# Side-chain determinants of a nanobody interface on Proline-rich protein 6

## The starting interface

The target is Proline-rich protein 6, possibly represented here by a single domain.

Target sequence: MSTMSKLVEKKGSCHCGRVRFTVDLPTEVTVVDCNCSICQRKGGPHLIVSQSRFRLDPESDQFLTKYQFGTKTAQHFFCNVCGVHPFSIPRSNPDGWDLHVGCLEDVGDIQITVEPFDGQNWEQQRSLAHLSSES

The binder is a nanobody, numbered sequentially along its chain.

Starting binder sequence: QVQLVESGGGLVQAGGSLRLSCAASGFISDISALAWYRQAPGKEREWVAAIFVNIELIRYADSVKGRFTISRDNAKNTVYLQMNSLKPEDTAVYYCNVYLKVRGEPYGDYWGQGTQVTVSA

Co-folded model of the target and the binder:
């Protein structure tokens, strides 16, 4: 296993391509499979990255709508044309980005490990802060 | 026609400050996103800071966080970049980039001509 912080740049988008971003990823990542109500409806695992590794295309702002509920801590974003939820700023990592793995392009060279996360029992879970602390 | 005019660049010593301005003129009906980019000699253009108006976020590249502040004046259609604690590594041509709409047209991508910032050791 490599401990090197060498990163590769990957692109991501919603289905229609109007919401676009880039992200710097190591060649091995751990993604989260959360069972909370919003994540069950989004489907698929999520990849938490630090803010420094993620760049949203400013053109995409016009195609994004923000959704919040409950405590309004998490910020969920979806394409207001095709409806896909490509990313959020999650409650677990307000200093980072939570990317929908299905929206990442050309990730065949990335080794993905899926870890379950019991978001239905949030107050009992371990911190995920380490997933967004890497620059 | 829409024009973006940057100003405020120049030569400054390390540790100094500069304030860049980018004024958008024309019959602008809406602005979605405002950003600053920079390009150093021999390097690719890189994103520096952005205001995402619709989703209500302000974001900075890690290399400038805590030192640079992006802001806007809606009445003047002007975006600013306050640059403090400048380092020689900040030397670049700085470009403003604005996504805006003109009288019922779809949003368009507009760029300024660039303004040089040079930070001496």

Structures and binding outcomes alike are computed estimates derived from predicted interfaces; none has been measured.

In the starting model, CDR2 forms the centre of the interface. Binder Phe52 and Asn54 meet the target around Leu56, Pro58 and Asp61, while Ile55 and Leu57 rest on strand residues Leu64, Phe77, Ile89 and Trp97. Binder Glu56 forms a salt bridge with target Lys66, and Arg59 lies against target Gln51. CDR1 contributes Ser32, which hydrogen-bonds to Asp61 and to the backbone of Gln62. From CDR3, Tyr99 covers Pro58 and Glu59, and Tyr107 reaches Gln62. Each variant below is compared with the parent, the best-ranked design at that point.

## CDR1 beside target Pro58

The first variant carries Ala35Arg. In the parent, the small Ala35 side chain only grazes target Pro58. The calculation strongly disfavors the mutation, and the parent is kept. No reliable placement is predicted for Arg35, so its contacts cannot be read. A likely reason is size and charge: arginine is far bulkier than alanine and brings a positive charge to a tight position.

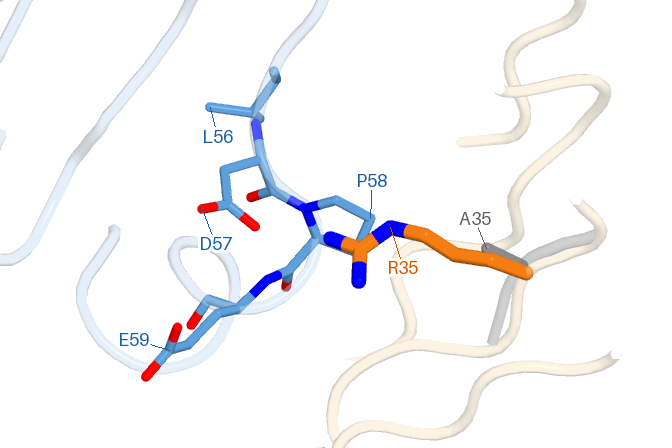
Ala35Arg laid onto the parent's pose, with the old side chain gray, the new one orange and target residues Leu56, Asp57, Pro58 and Glu59 blue. Here and below, any dashes link polar atoms that lie close in one sampled model; some don't hold up in repeat predictions, and the text doesn't count them.

## CDR2 and CDR3 over the strands and helices

The next variant carries Leu57Thr. Leu57, in CDR2, packs against target Ile89 and Trp97. The predicted ranking is essentially unchanged, so the parent stays. Thr57 keeps Trp97 but loses Ile89. Elsewhere, Ile55 gains contact with Leu56 and Trp97, and the Arg59 side chain hydrogen-bonds to the backbone of Phe54, while Ser32 loses its hydrogen bonds and Asp62 its contact with Ser52. These gains and losses may roughly cancel.

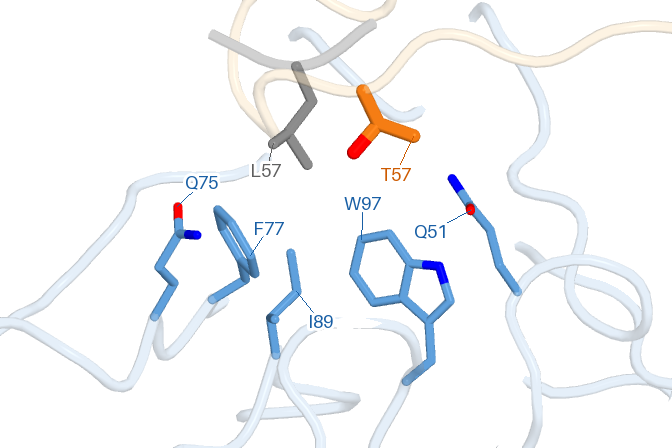
Leu57Thr near target residues Gln51, Gln75, Phe77, Ile89 and Trp97.

In CDR3, the variant Tyr99Phe alters a ring that lies on target Pro58 and Glu59. It ranks higher than the parent and replaces it. Phe99 holds the same two residues. Since Tyr99 shows no hydrogen bond to the target, the gain may come from no longer burying a polar hydroxyl.

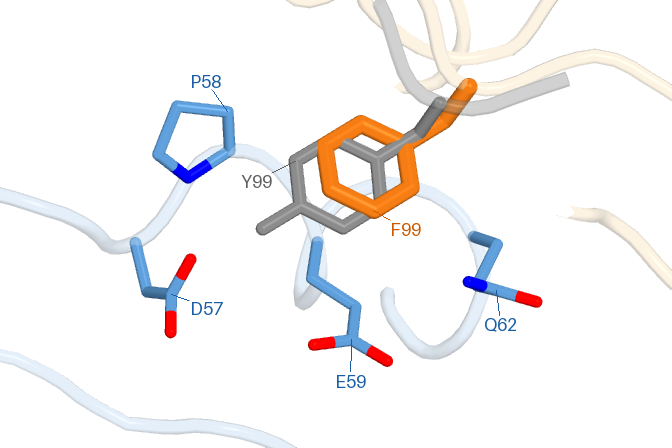
Tyr99Phe near target residues Asp57, Pro58, Glu59 and Gln62.

## CDR1 and CDR2 around Asp61 and Gln62

The variant Ser32Leu/Ile55Val changes both loops. Ser32 hydrogen-bonds to target Asp61 and to the Gln62 backbone, and also packs on Gln62. Ile55 packs on Leu64 and Phe77, while its backbone hydrogen-bonds to Asp61. The modelled interaction gets stronger, and both mutations enter the parent. Leu32 trades the hydrogen bonds for packing on Glu59 and Gln62; Val55 keeps its contacts and adds a backbone hydrogen bond to Lys66. Nearby, Trp47 reaches Gln51, and the Arg59 side chain bonds to Gln51 and the Pro94 backbone. Ala33, Glu56 and Asp62 lose their earlier contacts. Added nonpolar packing at position 32 may help, but the pair does not show which mutation matters.

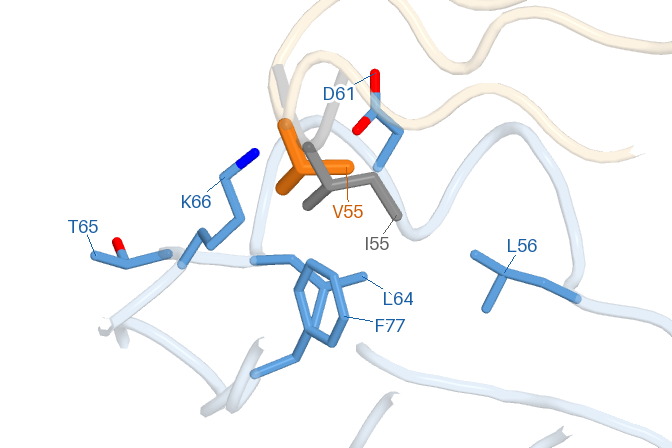
Ile55Val near target residues Leu56, Asp61, Leu64, Thr65, Lys66 and Phe77.

The variant Leu32Thr/Tyr107Leu acts on the same side. Leu32 packs on target Glu59 and Gln62, which Tyr107 of CDR3 meets only lightly. Predicted binding is far weaker, and the parent is unchanged. Leu107 now packs on Glu59 and Gln62, but Thr32 has only marginal contact with Asp61 and Gln62. Trp47 also loses Gln51, and Arg59 loses its hydrogen bonds to the backbones of Pro94 and Asp95. The smaller, more polar threonine probably covers this surface less well, although the effects of the two mutations are not separated.

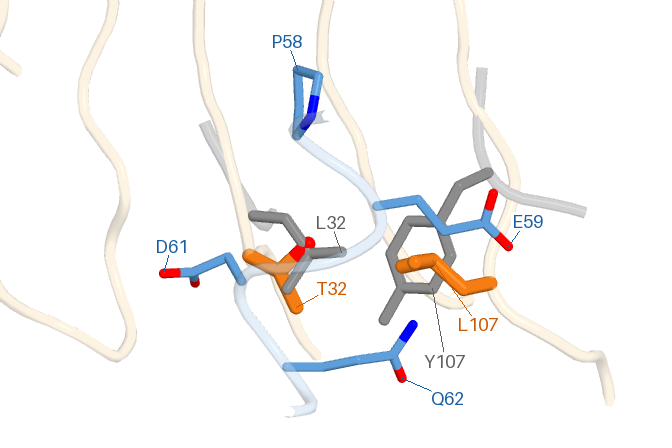
Leu32Thr and Tyr107Leu near target residues Pro58, Glu59, Asp61 and Gln62.

## The length of CDR2

In the variant Leu57Met/Arg59Asp, both mutations lie toward the end of CDR2. Leu57 packs on target Phe77, Ile89 and Trp97. The Arg59 side chain hydrogen-bonds to Gln51 and to the backbones of Pro94, Asp95 and Gly96, and packs on Ile89, Asp95 and Trp97. This variant ranks far lower, and the parent carries on. Neither new residue has a dependable modelled position. Placing a negative charge near target Asp95 is a plausible cause, though the contribution of Met57 is unknown.

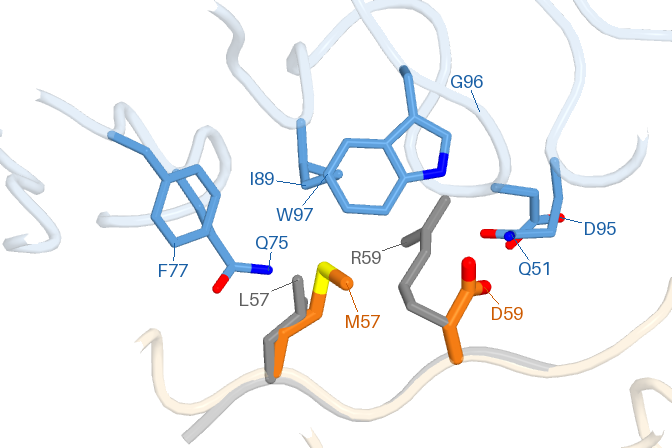
Arg59Asp and Leu57Met laid onto the parent's pose, near target residues Gln51, Gln75, Phe77, Ile89, Asp95, Gly96 and Trp97.

The variant Asn54Tyr/Phe99Ile pairs CDR2 with CDR3. Asn54 hydrogen-bonds through its own backbone to Asp61 and through its side chain to the backbones of Asp61 and Leu64; it also packs on Asp61 and Gln62. Phe99 covers Pro58 and Glu59. The calculation heavily disfavors the pair, so neither mutation is retained. The interface is too uncertain to assign new contacts. Tyrosine lacks asparagine's compact amide and isoleucine lacks an aromatic ring, so either change could contribute.

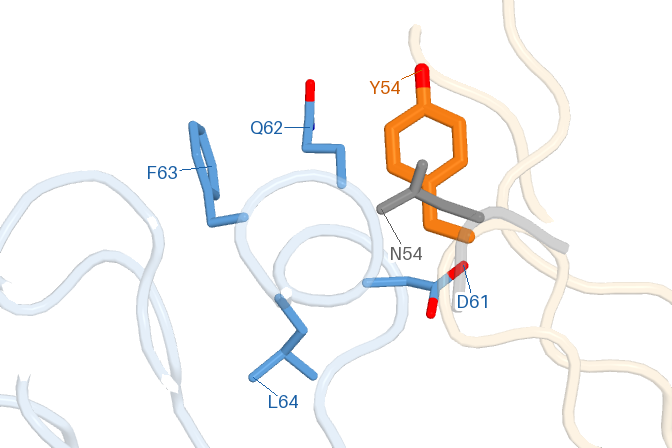
Asn54Tyr near target residues Asp61, Gln62, Phe63 and Leu64.

## CDR1 with its CDR2 and CDR3 neighbours

The variant Leu32Arg/Glu56Leu exchanges charged and nonpolar character at two positions. Leu32 packs on target Glu59 and Gln62, while Glu56 has only slight contact with Lys66. The modelled interaction becomes much weaker, and the parent is retained. Neither replacement has a trustworthy set of contacts. Arginine's charge is opposite to that of Glu59, yet this evidently does not rescue the pair; loss of nonpolar packing at position 32 is one possible reason.

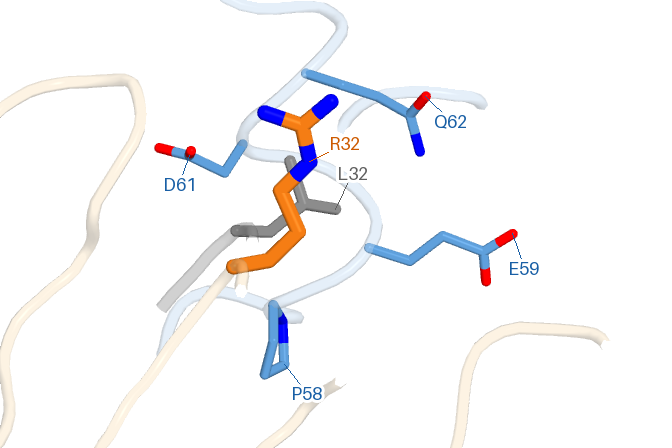
Leu32Arg near target residues Pro58, Glu59, Asp61 and Gln62.

The variant Leu32Ser/Phe99Tyr puts the starting residues back at both positions. In the parent, Leu32 packs on target Glu59 and Gln62, and Phe99 on Pro58 and Glu59. The variant falls far below the parent, which stays in place. The predicted pose is not firm enough to show what Ser32 and Tyr99 touch. Both mutations restore a hydroxyl, which may be costly where the parent relies on nonpolar packing.

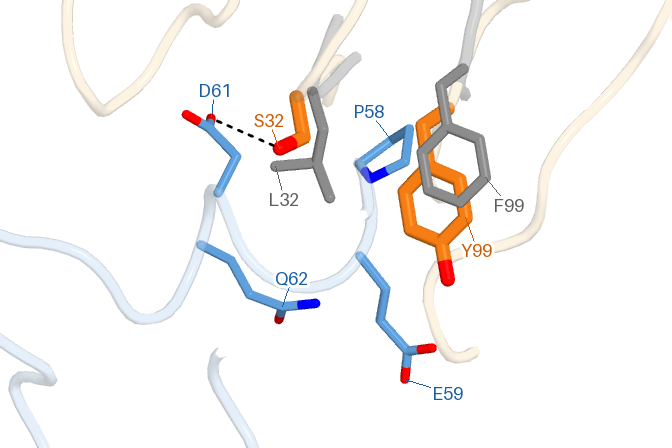
Leu32Ser and Phe99Tyr near target residues Pro58, Glu59, Asp61 and Gln62.

## CDR2 between Asn54 and Arg59

The variant Asn54Thr/Arg59Asn alters two hydrogen-bonding residues. Asn54 bonds to Asp61 through its backbone and to the backbones of Asp61 and Leu64 through its side chain. Arg59 joins Gln51, Ile89 and Trp97 to the 94–96 loop. Predicted binding drops sharply, and the parent is kept. Thr54 still contacts Asp61, including through its side chain, but loses Leu64. Asn59 touches Gln51 and hydrogen-bonds to Trp97, but no longer holds the loop. New hydrogen bonds from Tyr60 to Gln51 and from Asp62 to Ser50 and Ser52 do not compensate, and Val53 loses its bond to Asp61. Asparagine's shorter, uncharged side chain may explain the lost loop contacts.

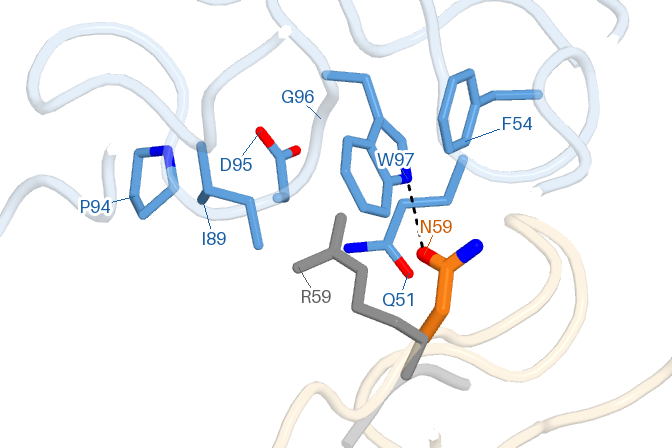
Arg59Asn near target residues Gln51, Phe54, Ile89, Pro94, Asp95, Gly96 and Trp97.

The variant Val55Phe/Leu57Ile changes the nonpolar residues between them. Val55 packs on target Leu64 and Phe77, with backbone hydrogen bonds to Asp61 and Lys66; Leu57 packs on Phe77, Ile89 and Trp97. The pair ranks far lower and is not adopted. Its contacts cannot be resolved with confidence. Phenylalanine may be too large for the space valine occupies, but the part played by Ile57 remains open.

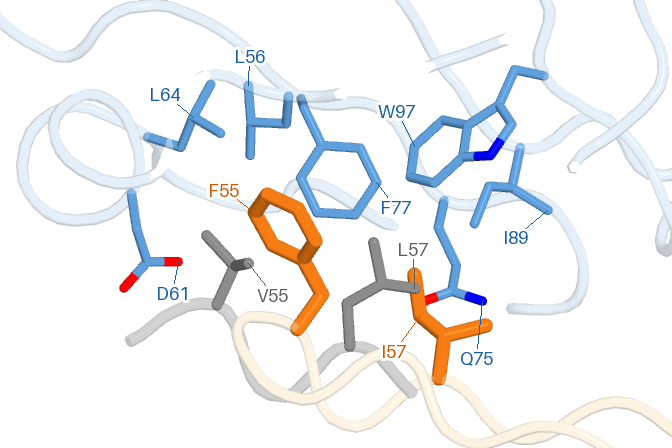
Val55Phe and Leu57Ile near target residues Leu56, Asp61, Leu64, Gln75, Phe77, Ile89 and Trp97.

The variant Asn54Met/Arg59Leu again changes the two polar positions. Asn54 bonds to the Asp61 and Leu64 backbones through its side chain, and Arg59 to Gln51 and the backbones of residues 94–96. The calculation places this variant far below the parent, which is unchanged. No credible new contacts emerge. Methionine and leucine side chains cannot replace these hydrogen bonds, a likely reason for the loss.

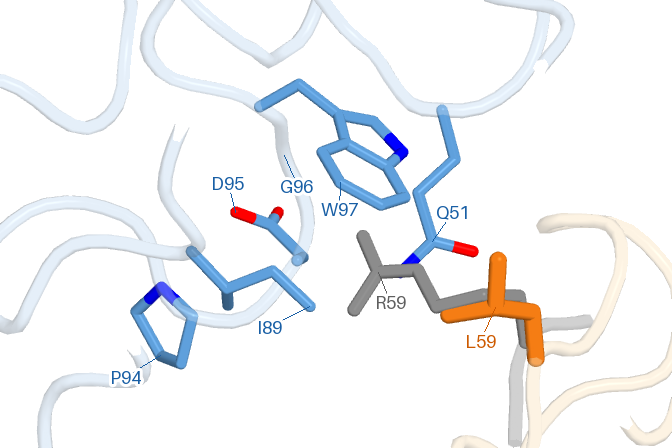
Arg59Leu near target residues Gln51, Ile89, Pro94, Asp95, Gly96 and Trp97.

## Aromatic contacts and the Lys66 edge

The variant Phe52Asp/Phe99Gln replaces two aromatic residues. Phe52 packs on target Leu56, and Phe99 on Pro58 and Glu59. The modelled interaction is much weaker, and the parent persists. The new side chains have no well-defined placement. Exchanging nonpolar rings for a charged and a polar side chain probably removes favorable packing, but the pair does not divide the loss.

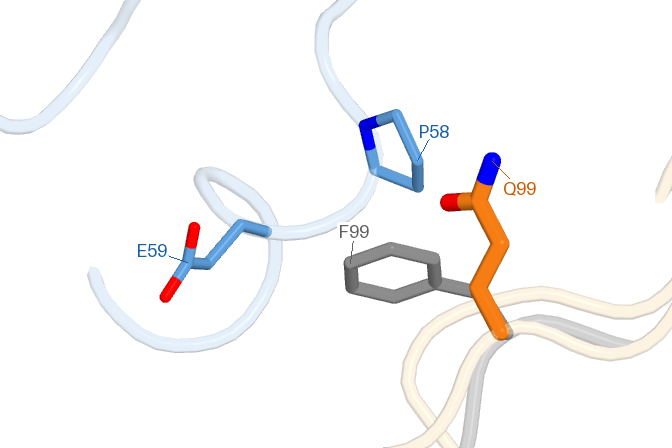
Phe99Gln laid onto the parent's pose, near target residues Pro58 and Glu59.

The variant Ser29Leu/Val55Ile joins a CDR1 position without steady target contact to Val55, which packs on Leu64 and Phe77. It is favored by the calculation and becomes the parent. Leu29 still has no steady target contact. Ile55 keeps every contact of Val55, and the Glu56 backbone gains a hydrogen bond to Lys66. Isoleucine's slightly larger nonpolar side chain may fill the site better, but the contacts do not settle which mutation helps.

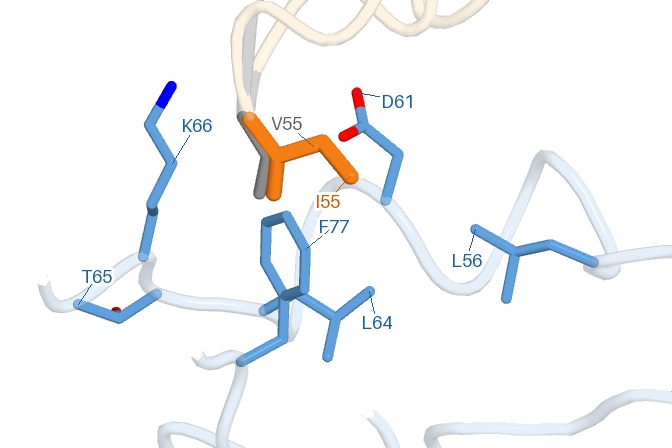
Val55Ile near target residues Leu56, Asp61, Leu64, Thr65, Lys66 and Phe77.

The variant Ile55Tyr/Glu56Trp places two aromatic residues side by side. Ile55 packs on Leu64 and Phe77 and hydrogen-bonds through its backbone to Asp61 and Lys66; Glu56 uses its backbone to reach Lys66. Predicted binding is far weaker, and the mutations are rejected. Their contacts remain undefined. Tyrosine's bulk and added hydroxyl may suit position 55 poorly, while the effect of Trp56 cannot be isolated.

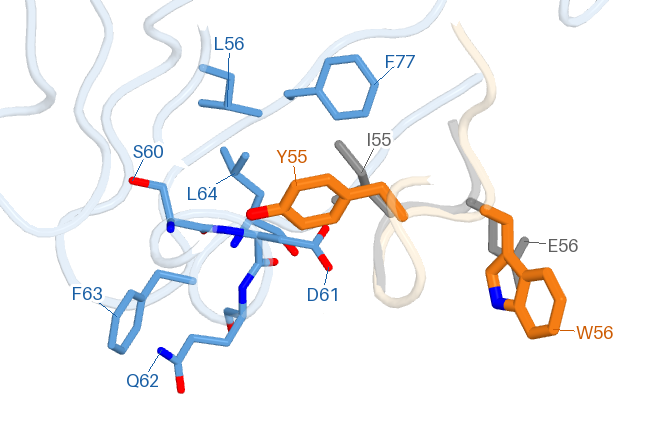
Ile55Tyr and Glu56Trp laid onto the parent's pose, near target residues Leu56, Ser60, Asp61, Gln62, Phe63, Leu64 and Phe77.

## The final interface and what the target favors

The best-ranked design is therefore the Ser29Leu/Val55Ile variant. It differs from the starting binder by Ser29Leu, Ser32Leu and Tyr99Phe, with isoleucine again at position 55, and is predicted to bind far better.

Final binder sequence: QVQLVESGGGLVQAGGSLRLSCAASGFILDILALAWYRQAPGKEREWVAAIFVNIELIRYADSVKGRFTISRDNAKNTVYLQMNSLKPEDTAVYYCNVFLKVRGEPYGDYWGQGTQVTVSA

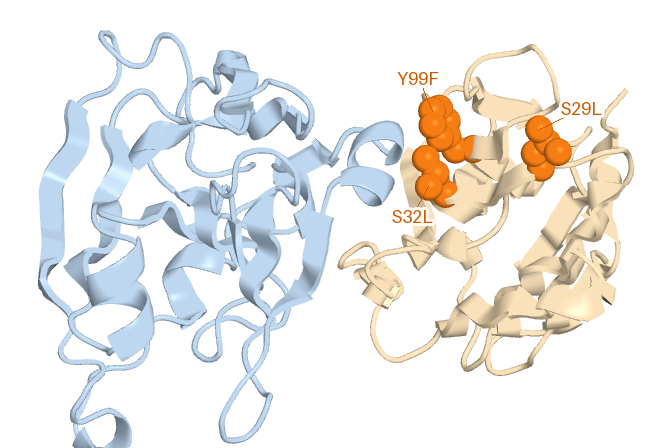
The whole final complex, with the target pale blue, the binder pale orange and the side chains that differ from the start shown as orange spheres.

The predictions favor a nonpolar centre framed by specific polar contacts. At binder position 55, isoleucine and valine both suit target Leu64 and Phe77, whereas the variants with phenylalanine or tyrosine fare badly. Leucine is favored at position 32, over Glu59 and Gln62; serine, threonine and arginine all appear in much weaker pairs. Phenylalanine is the best-supported choice at position 99, against Pro58 and Glu59, because Tyr99Phe improves the ranking on its own. Phe52, on Leu56, also seems worth keeping.

Asn54 and Arg59 supply the polar frame. Asn54 holds the backbones of Asp61 and Leu64, while Arg59 spans Gln51, Trp97 and the loop at Asp95 and Gly96. In the final model, binder Lys65 adds a salt bridge to Asp95. Every replacement tried at 54 or 59 accompanies a large predicted loss, but always alongside another mutation, so the individual costs remain uncertain.

Position 57 is less clear: threonine alone is tolerated in the starting design, while methionine and isoleucine occur only in unfavorable pairs. The predictions advise against arginine at position 35, and suggest caution with bulky aromatics at position 55, polar replacements at 32 and 99, and loss of the long, positively charged side chain at 59.